# Fitting a nanobody to the helix and strand of a glutaredoxin-like protein

The site on this glutaredoxin-like protein from Agaricomycotina poses a problem of mixed chemistry. A helix carrying leucines, alanines, lysines and a glutamine lies beside a strand with backbone groups open to hydrogen bonding. A binder has to cover the greasy parts without stranding polar groups away from water.

Target sequence: MCRAARLPRLTLYTGPFCSLCDTAKAELAKVQLQSPFHLTLVDIHAPGAEHEKWRRLYQYDIPVLHLEGRRVMKHRVEGERLVQKLDEWRRAWEAGEVREAEVGGGVEVPEGEKKK

Starting nanobody: QVQLVESGGGLVQPGRSLRLSCAASGYTIENEAMAWYRQAPGKQRELVASINFIGDTKYADSVKGRFTISRDNGKNTVYLQMNSLKPEDTAVYYCNVRGTEYWGQGTQVTVSS

Co-folded model of the target and the binder:
């Protein structure tokens, strides 16, 4: 059984004056030409209670990348690995192996996303 | 309701230029990869050009140096400038939000003497 394709959703948590964040954006841009995704950019230093939460959580870790609400990378974006994660997610989504309720706010999957 | 509307196609002589536009509504394209595809009669639809969220581009070999994809996020619109047109460029051209089922209706480009 196949589910209709849906664009995977990435969120990149960033801040101003962050050279690692600029490098991550460039890497995401290269990946986007190869493997499409929807992107949300979040400035953790913007005003607002939601941004204060992300600032407290990630201010020493930016850039931080989430795929469908789950953190998959921090400090940098590894392009080849990201393409693999996007492909894996697409295959699982189309196969009905990913429930919609799990995406966007789900539990972290510790495989490959954890730091080494 | 997501709509992509292509325009700017037509009948032109070889060596001339056309500029295609794709206006999106119901969907903000600012952070999306966008693409132009084309389909000639009896052939499979093929990727012509794509553009990522920061403006980097990729082209099919058959159009490199002649076609330029660009975007204007303020108008929620993607363009394809087609220079030095050849009869082989004759096709229906489609705009697409890459990785999605969002396609335009297509605009015909015919390059003929």
């Amino acid at each position: 059984m196949c589910r209709a394709a849906r664009l995977p959703r990435l969120t990149l948590y960033t801040g101003p004056f962050c050279s690692l964040c600029d490098t991550a954006k460039a890497e995401l841009a290269k990946v986007q030409l190869q493997s499409p995704f929807h992107l949300t950019l979040v400035d953790i230093h913007a005003p607002g209670a939601e941004h204060e939460k992300w600032r407290r959580l990630y201010q020493y870790d930016i850039p931080v990348l989430h795929l469908e609400g789950r953190r998959v990378m921090k400090h940098r974006v590894e392009g080849e690995r990201l393409v693999q994660k996007l492909d894996e997610w697409r295959r699982a989504w189309e196969a009905g192996e990913v429930r919609e309720a799990e995406v966007g706010g789900g539990v972290e999957v510790p495989e490959g996303e954890k730091k080494k | 309701q997501v709509q992509l509307v292509e325009s700017g196609g037509g009948l032109v002589q070889p060596g001339r230029s056309l500029r295609l536009s794709c206006a999106a509504s119901g969907y903000t394209i600012e952070n999306e990869a966008m693409a132009w595809y084309r389909q000639a009669p009896g052939k499979q639809r093929e990727l012509v050009a794509s553009i990522n969220f920061i403006g980097d581009t990729k082209y099919a070999d058959s159009v490199k140096g002649r076609f330029t994809i660009s975007r204007d996020n303020g108008k929620n619109t993607v363009y394809l400038q087609m220079n030095s047109l050849k009869p082989e460029d004759t096709a229906v051209y489609y705009c697409n939000v890459r990785g999605t089922e969002y396609w335009g209706q297509g605009t015909q480009v015919t390059v003929s003497s």

All structures and binding effects described here come from computer prediction, not from laboratory measurement. Residues are numbered sequentially along each chain, not by an antibody scheme. Every edit is to the binder, and each mutant is built on and compared with the baseline, the best design so far.

## 1. Asn52Asp and Phe53Trp

In CDR2, Asn52 hydrogen-bonds to the backbone of target Ala29 and packs against Ala29, Gln32 and Leu33. Phe53 lies against target Lys25, Leu28, Ala29, Gln32 and Leu39, and its backbone hydrogen-bonds to Gln32. Should the Asn52Asp, Phe53Trp mutant bind worse than the baseline?

Result: Yes, it is predicted to bind far worse. No reliable pose emerges. Aspartate cannot donate a hydrogen bond as asparagine does, and tryptophan may be too bulky, but either edit could be responsible.

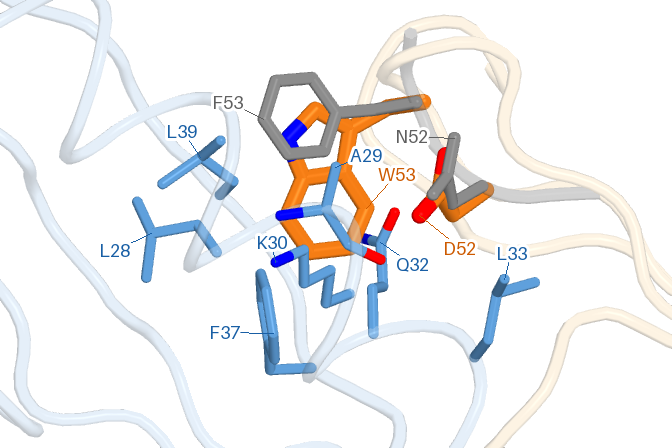
Phe53Trp and Asn52Asp laid onto the earlier pose near target Ala29, Gln32 and Leu39, with old side chains gray, new ones orange and target residues blue. In every panel, a dashed line is a polar contact in that particular model; the text counts only contacts that most of the models share.

## 2. Asn31Asp, Glu32Tyr and Glu101Met

In CDR1, Asn31 packs on target Leu39, hydrogen-bonds to its backbone, and uses its own backbone to bond to Gln32. Glu32 packs against and hydrogen-bonds to target His38, while Glu101 in CDR3 grazes target Ala4. Do Asn31Asp, Glu32Tyr and Glu101Met together lose or gain affinity?

Result: They lose a great deal of predicted affinity. The mutant cannot be placed with confidence. Disrupted hydrogen bonding along the strand is a plausible cause, though no edit is isolated.

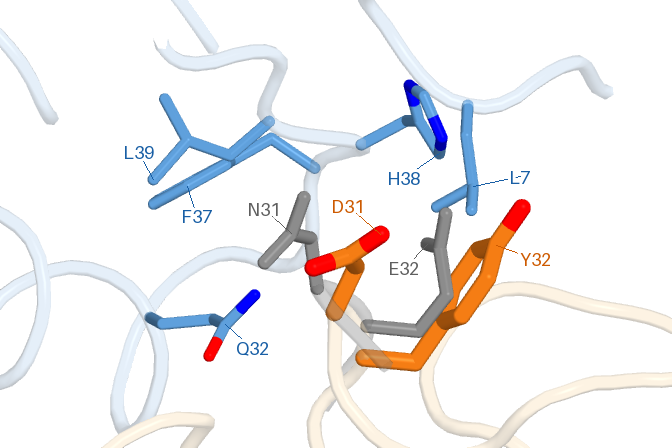
Glu32Tyr and Asn31Asp near target Gln32, His38 and Leu39.

## 3. Tyr27Asp and Lys58Thr

Tyr27 in CDR1 only brushes target Leu7 and His38, and Lys58 in CDR2 rests on target Leu33. Is there any binding penalty from Tyr27Asp with Lys58Thr?

Result: None; the prediction is a large bonus, and this mutant becomes the baseline. Asp27 has no consistent target contact and Thr58 only skims Leu33, so contacts do not explain the gain. Shedding positive charge near a lysine-bearing helix might help, but the credit belongs to the pair.

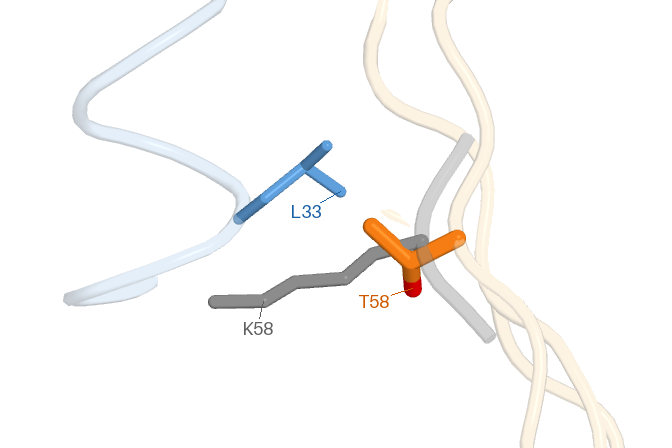
Lys58Thr beside target Leu33.

## 4. Phe53Leu

Phe53 spans the target's helix and strand, touching Lys25, Leu28, Ala29, Gln32 and Leu39. What, is the binding consequence of Phe53Leu?

Result: Decline, predicted to be large. Leu53 keeps the backbone bond to Gln32 and the packing on Ala29, Gln32 and Leu39, but loses Lys25 and Leu28. Leucine is also hydrophobic, so what is missing is probably the reach and flat face of the ring.

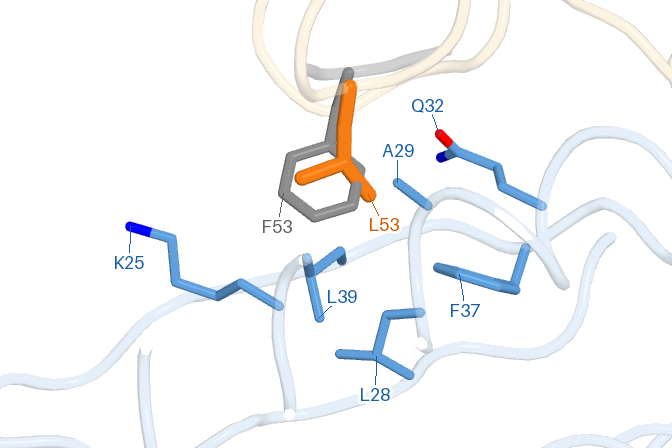
Phe53Leu among target Lys25, Leu28, Ala29, Gln32 and Leu39.

## 5. Arg98Tyr

Arg98 in CDR3 hydrogen-bonds to the backbone of target Leu33 and packs on Pro36. Is the Arg98Tyr mutant expected to bind worse than the baseline?

Result: No, it should bind better, and it becomes the baseline. Tyr98 gives up the hydrogen bond but packs on both Leu33 and Pro36. An aromatic ring probably suits these nonpolar side chains better than a flexible, charged arginine does.

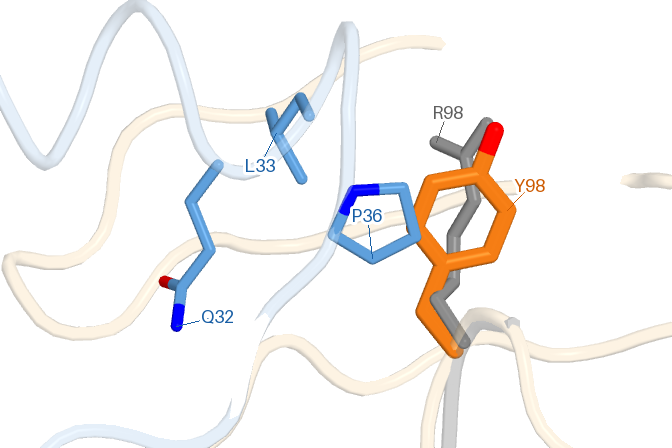
Arg98Tyr near target Gln32, Leu33 and Pro36.

## 6. Phe53Ile

The ring of Phe53 reaches from target Lys25 and Leu28 across to Leu39. Does Phe53Ile lose or gain affinity relative to the baseline?

Result: It loses heavily in the prediction. No dependable pose is found. Isoleucine is shorter and branches next to the backbone, so it probably cannot cover the same surface.

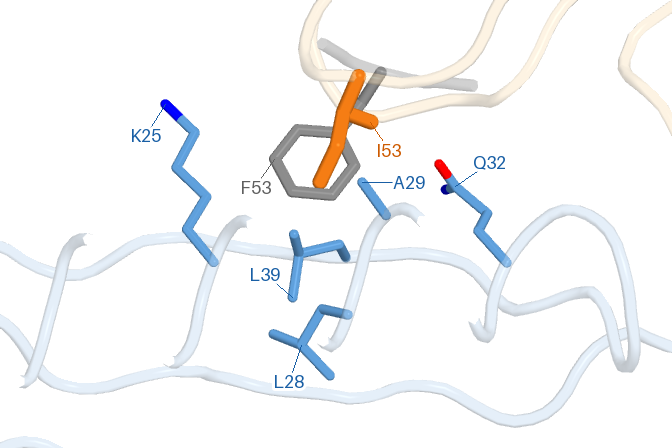
Phe53Ile among target Lys25, Leu28, Ala29, Gln32 and Leu39.

## 7. Phe53Ile and Ile54Pro

Next to Phe53 and its contacts with helix and strand, Ile54 packs on target Ala29. Does combining Phe53Ile with Ile54Pro carry a penalty?

Result: Yes, a large computed penalty. The binder's placement is uncertain. Proline restricts the backbone and could reshape CDR2, but Phe53Ile is already very costly alone, so proline's own effect is unknown.

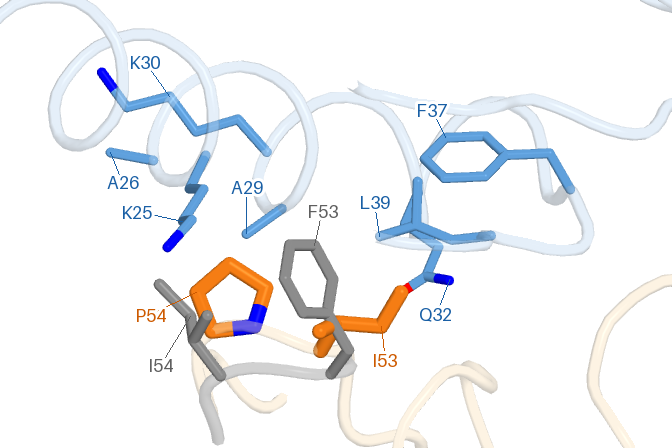
Phe53Ile and Ile54Pro laid onto the earlier pose near target Lys25, Ala29, Gln32 and Leu39.

## 8. Asp27His, Asp56Glu and Thr100Ser

Asp27 makes no lasting target contact, Asp56 in CDR2 grazes target Ala29 and Leu33, and Thr100 in CDR3 packs on target Leu7. Which word describes the effect of Asp27His, Asp56Glu and Thr100Ser on binding?

Result: Improvement, as modelled, and all three edits enter the baseline. His27 brushes His38, Glu56 adds a light touch on Lys30, and Ser100 still packs on Leu7. The longer acid may bring its charge closer to the lysine, but these contacts are faint and no single edit can claim the gain.

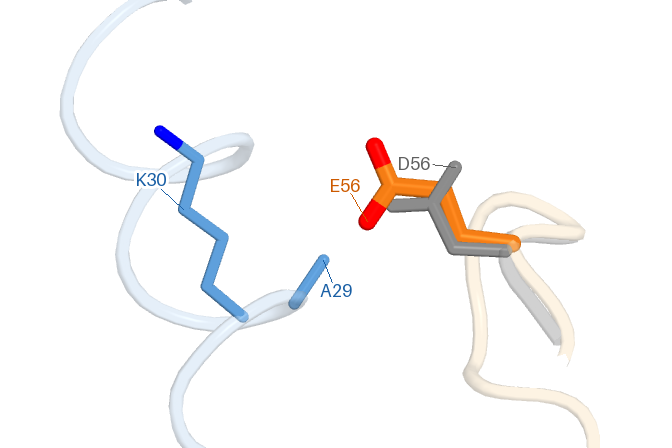
Asp56Glu near target Ala29 and Lys30.

## 9. Asn31Met and Tyr98Gly

Asn31 bonds to target Gln32 and the Leu39 backbone, while Tyr98 covers target Leu33 and Pro36. Should the Asn31Met, Tyr98Gly mutant bind worse than the baseline?

Result: Yes, it is predicted to bind worse. Met31 keeps the backbone bond to Gln32 and packs on Leu39 and Leu41, but loses the bond to Leu39. Gly98 merely grazes Leu7 and Pro36, and binder Phe53 stops packing on Gln32. Removing the tyrosine ring is a likely cost, though it is not tested alone.

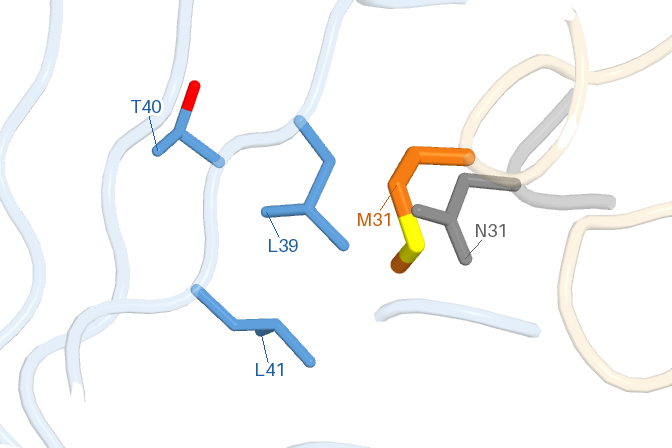
Asn31Met beside target Leu39, Thr40 and Leu41.

## 10. Asn31Tyr

The side chain of Asn31 packs on target Leu39 and hydrogen-bonds to its backbone. Does Asn31Tyr lose or gain affinity?

Result: Neither; predicted affinity is about the same, and the baseline stays. Tyr31 retains the backbone bond to Gln32 and packs on Leu39 and Leu41. The added packing seems to offset the lost bond to Leu39. Since methionine makes similar contacts, this also points toward Tyr98Gly as the trouble in the previous mutant.

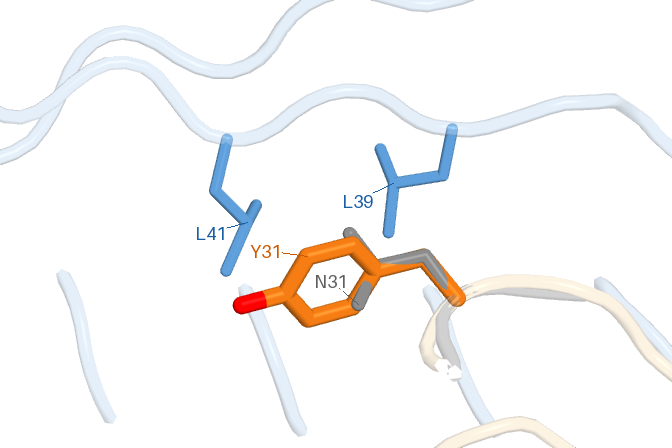
Asn31Tyr beside target Leu39 and Leu41, with the old binder laid onto the new pose.

## 11. Asn31Ser, Ser50Phe and Asn52Ile

Asn31 and Asn52 bond to the target backbone at Leu39 and Ala29 respectively, and Ser50 in CDR2 lightly touches target Leu33. Is there a penalty for Asn31Ser, Ser50Phe and Asn52Ile together?

Result: Yes, a large one is predicted. There is no trustworthy pose to inspect. Bulkier groups at 50 and 52 may crowd the helix, and both asparagine side-chain bonds are at risk, but the causes cannot be separated.

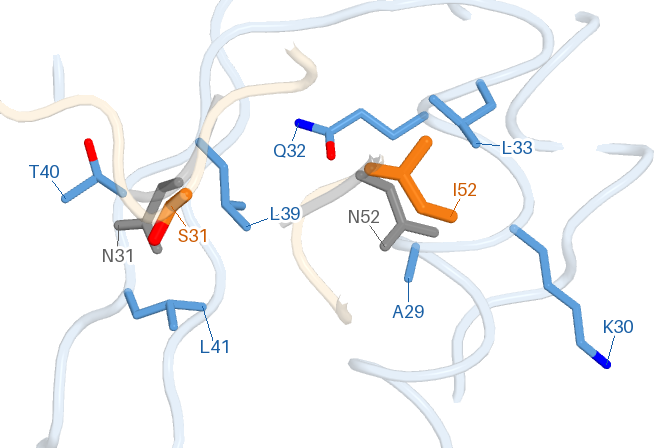
Asn52Ile and Asn31Ser laid onto the earlier pose near target Ala29, Gln32, Leu33 and Leu39.

## 12. Ala33Ser, Glu56Ile and Ser100Asn

Ala33 in CDR1 packs on target Gln32, Glu56 skims target Ala29, Lys30 and Leu33, and Ser100 rests on target Leu7. What do Ala33Ser, Glu56Ile and Ser100Asn do to binding?

Result: Decline, and a steep one by prediction. No confident arrangement of the complex appears. Extra polar bulk at 33 or 100, or losing the acid near Lys30, could each contribute.

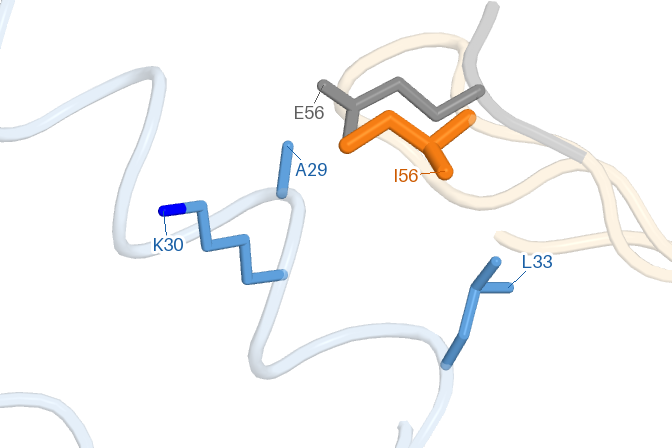
Glu56Ile laid onto the earlier pose near target Ala29, Lys30 and Leu33.

## 13. Thr58Tyr

Thr58 has only a glancing contact with target Leu33. Is the Thr58Tyr mutant expected to bind worse than the baseline?

Result: No, it should bind about the same, and Thr58 is kept. Tyr58 also just grazes Leu33. The position probably lies at the rim of the interface, where a ring has room but little to cover.

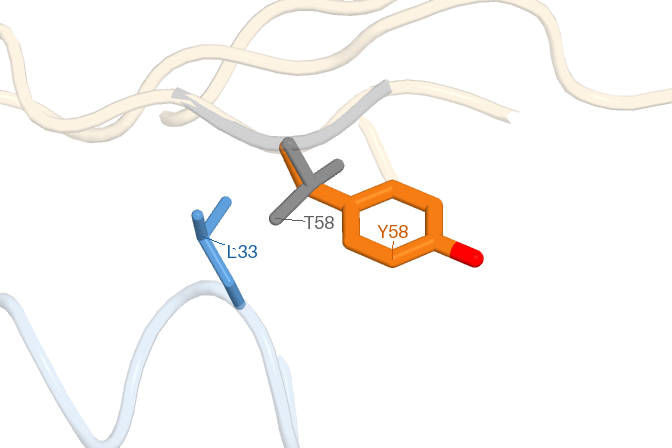
Thr58Tyr beside target Leu33.

## 14. Asn31Arg and Asn52Tyr

Asn31 sits against the target strand at Leu39, and Asn52 against the helix at Ala29, Gln32 and Leu33. Do Asn31Arg and Asn52Tyr lose or gain affinity?

Result: They lose much of the computed affinity. The pose is too uncertain to read. Position 31 has already accepted a large residue, so crowding at 52 or the new positive charge is a likelier cause than bulk at 31.

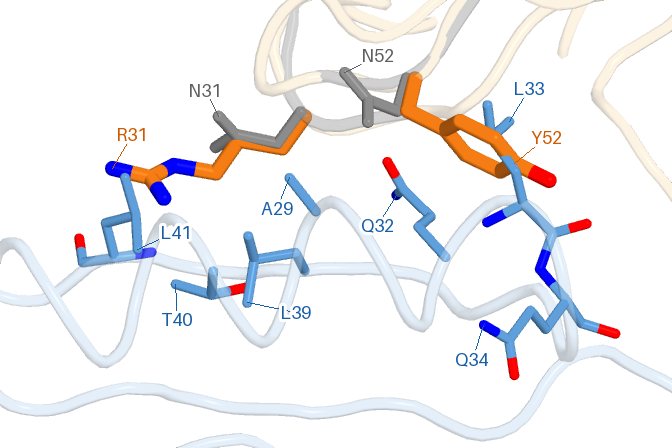
Asn52Tyr and Asn31Arg laid onto the earlier pose near target Ala29, Gln32, Leu33 and Leu39.

## 15. Asn52Ser and Thr58Ile

Asn52 bonds to the backbone of target Ala29 and packs on Ala29, Gln32 and Leu33, while Thr58 brushes Leu33. Is there any penalty from Asn52Ser with Thr58Ile?

Result: None is predicted, and no bonus either, so the baseline stands. Ser52 still packs on Ala29 and Leu33 but loses the hydrogen bond and the Gln32 contact. Ile58 now packs on Leu33. The edits may offset each other, or both may matter little.

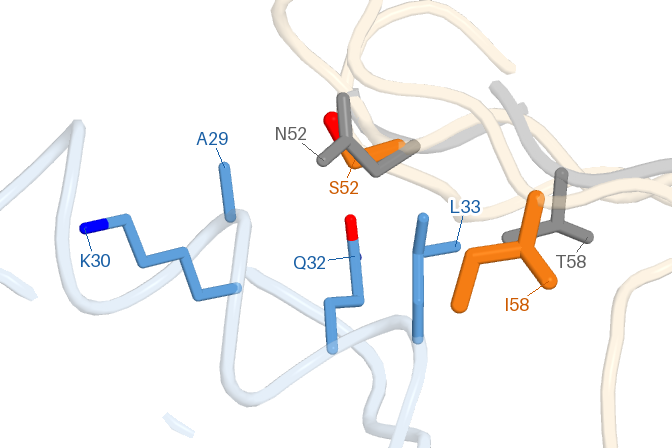
Asn52Ser and Thr58Ile near target Ala29, Gln32 and Leu33.

## 16. Phe53His

Phe53 contacts target Leu28, Ala29 and Leu39, along with Lys25 and Gln32. What verdict sums up the binding consequence of Phe53His?

Result: Decline, modelled as large. The mutant has no reliable pose. Histidine is aromatic but smaller and more polar, which suggests that this patch needs a ring that is both broad and hydrophobic.

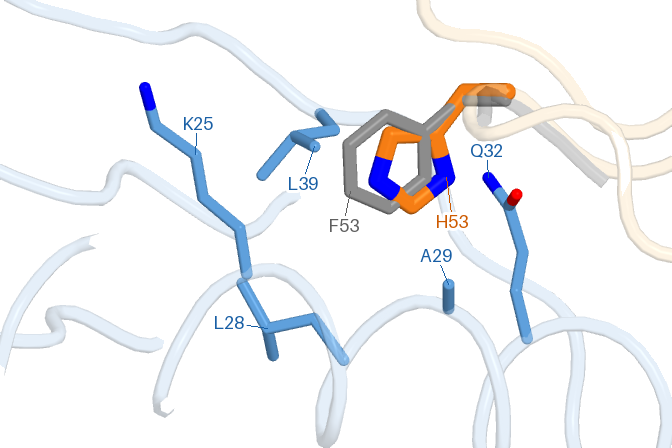
Phe53His laid onto the earlier pose among target Lys25, Leu28, Ala29, Gln32 and Leu39.

## What the target wants

The best design is mutant 8, which differs from the start by Tyr27His, Asp56Glu, Lys58Thr, Arg98Tyr and Thr100Ser. It is predicted to bind far better than the start, with a confidently modelled interface.

Final nanobody: QVQLVESGGGLVQPGRSLRLSCAASGHTIENEAMAWYRQAPGKQRELVASINFIGETTYADSVKGRFTISRDNGKNTVYLQMNSLKPEDTAVYYCNVYGSEYWGQGTQVTVSS

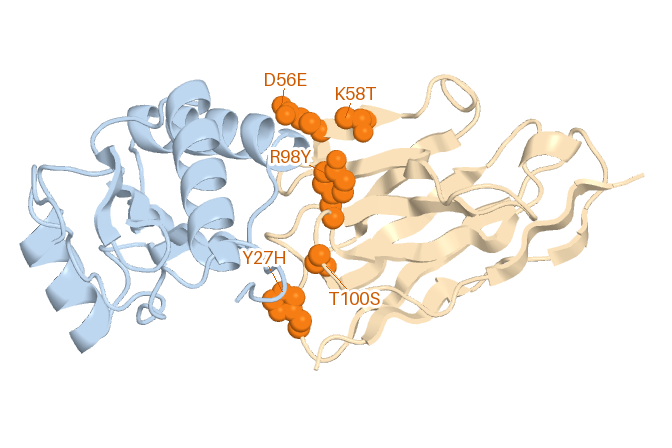
The whole final complex, with the target pale blue, the binder pale orange and side chains that differ from the start as orange spheres.

Above all, the predictions favor phenylalanine at binder position 53, bridging the target's helix and strand. They also favor tyrosine over arginine at 98, against target Leu33 and Pro36. Position 52 appears to suit a small, neutral, polar residue such as asparagine or serine, while 31 accepts either a hydrogen-bonding asparagine or a tyrosine that packs along the strand.

The binder's Glu32, Ala33, Ile54 and Ser100 complete the interface against target His38, Gln32, Ala29 and Leu7 respectively, though none is varied alone. At the rim, the predictions tolerate several uncharged residues at 58, and the best design has histidine at 27 and glutamate at 56.

The clearest thing to avoid is replacing Phe53 with leucine, isoleucine or histidine. On the weaker evidence of combined edits, the predictions also disfavor acidic or bulky residues at 52, charged residues at 31 and glycine at 98.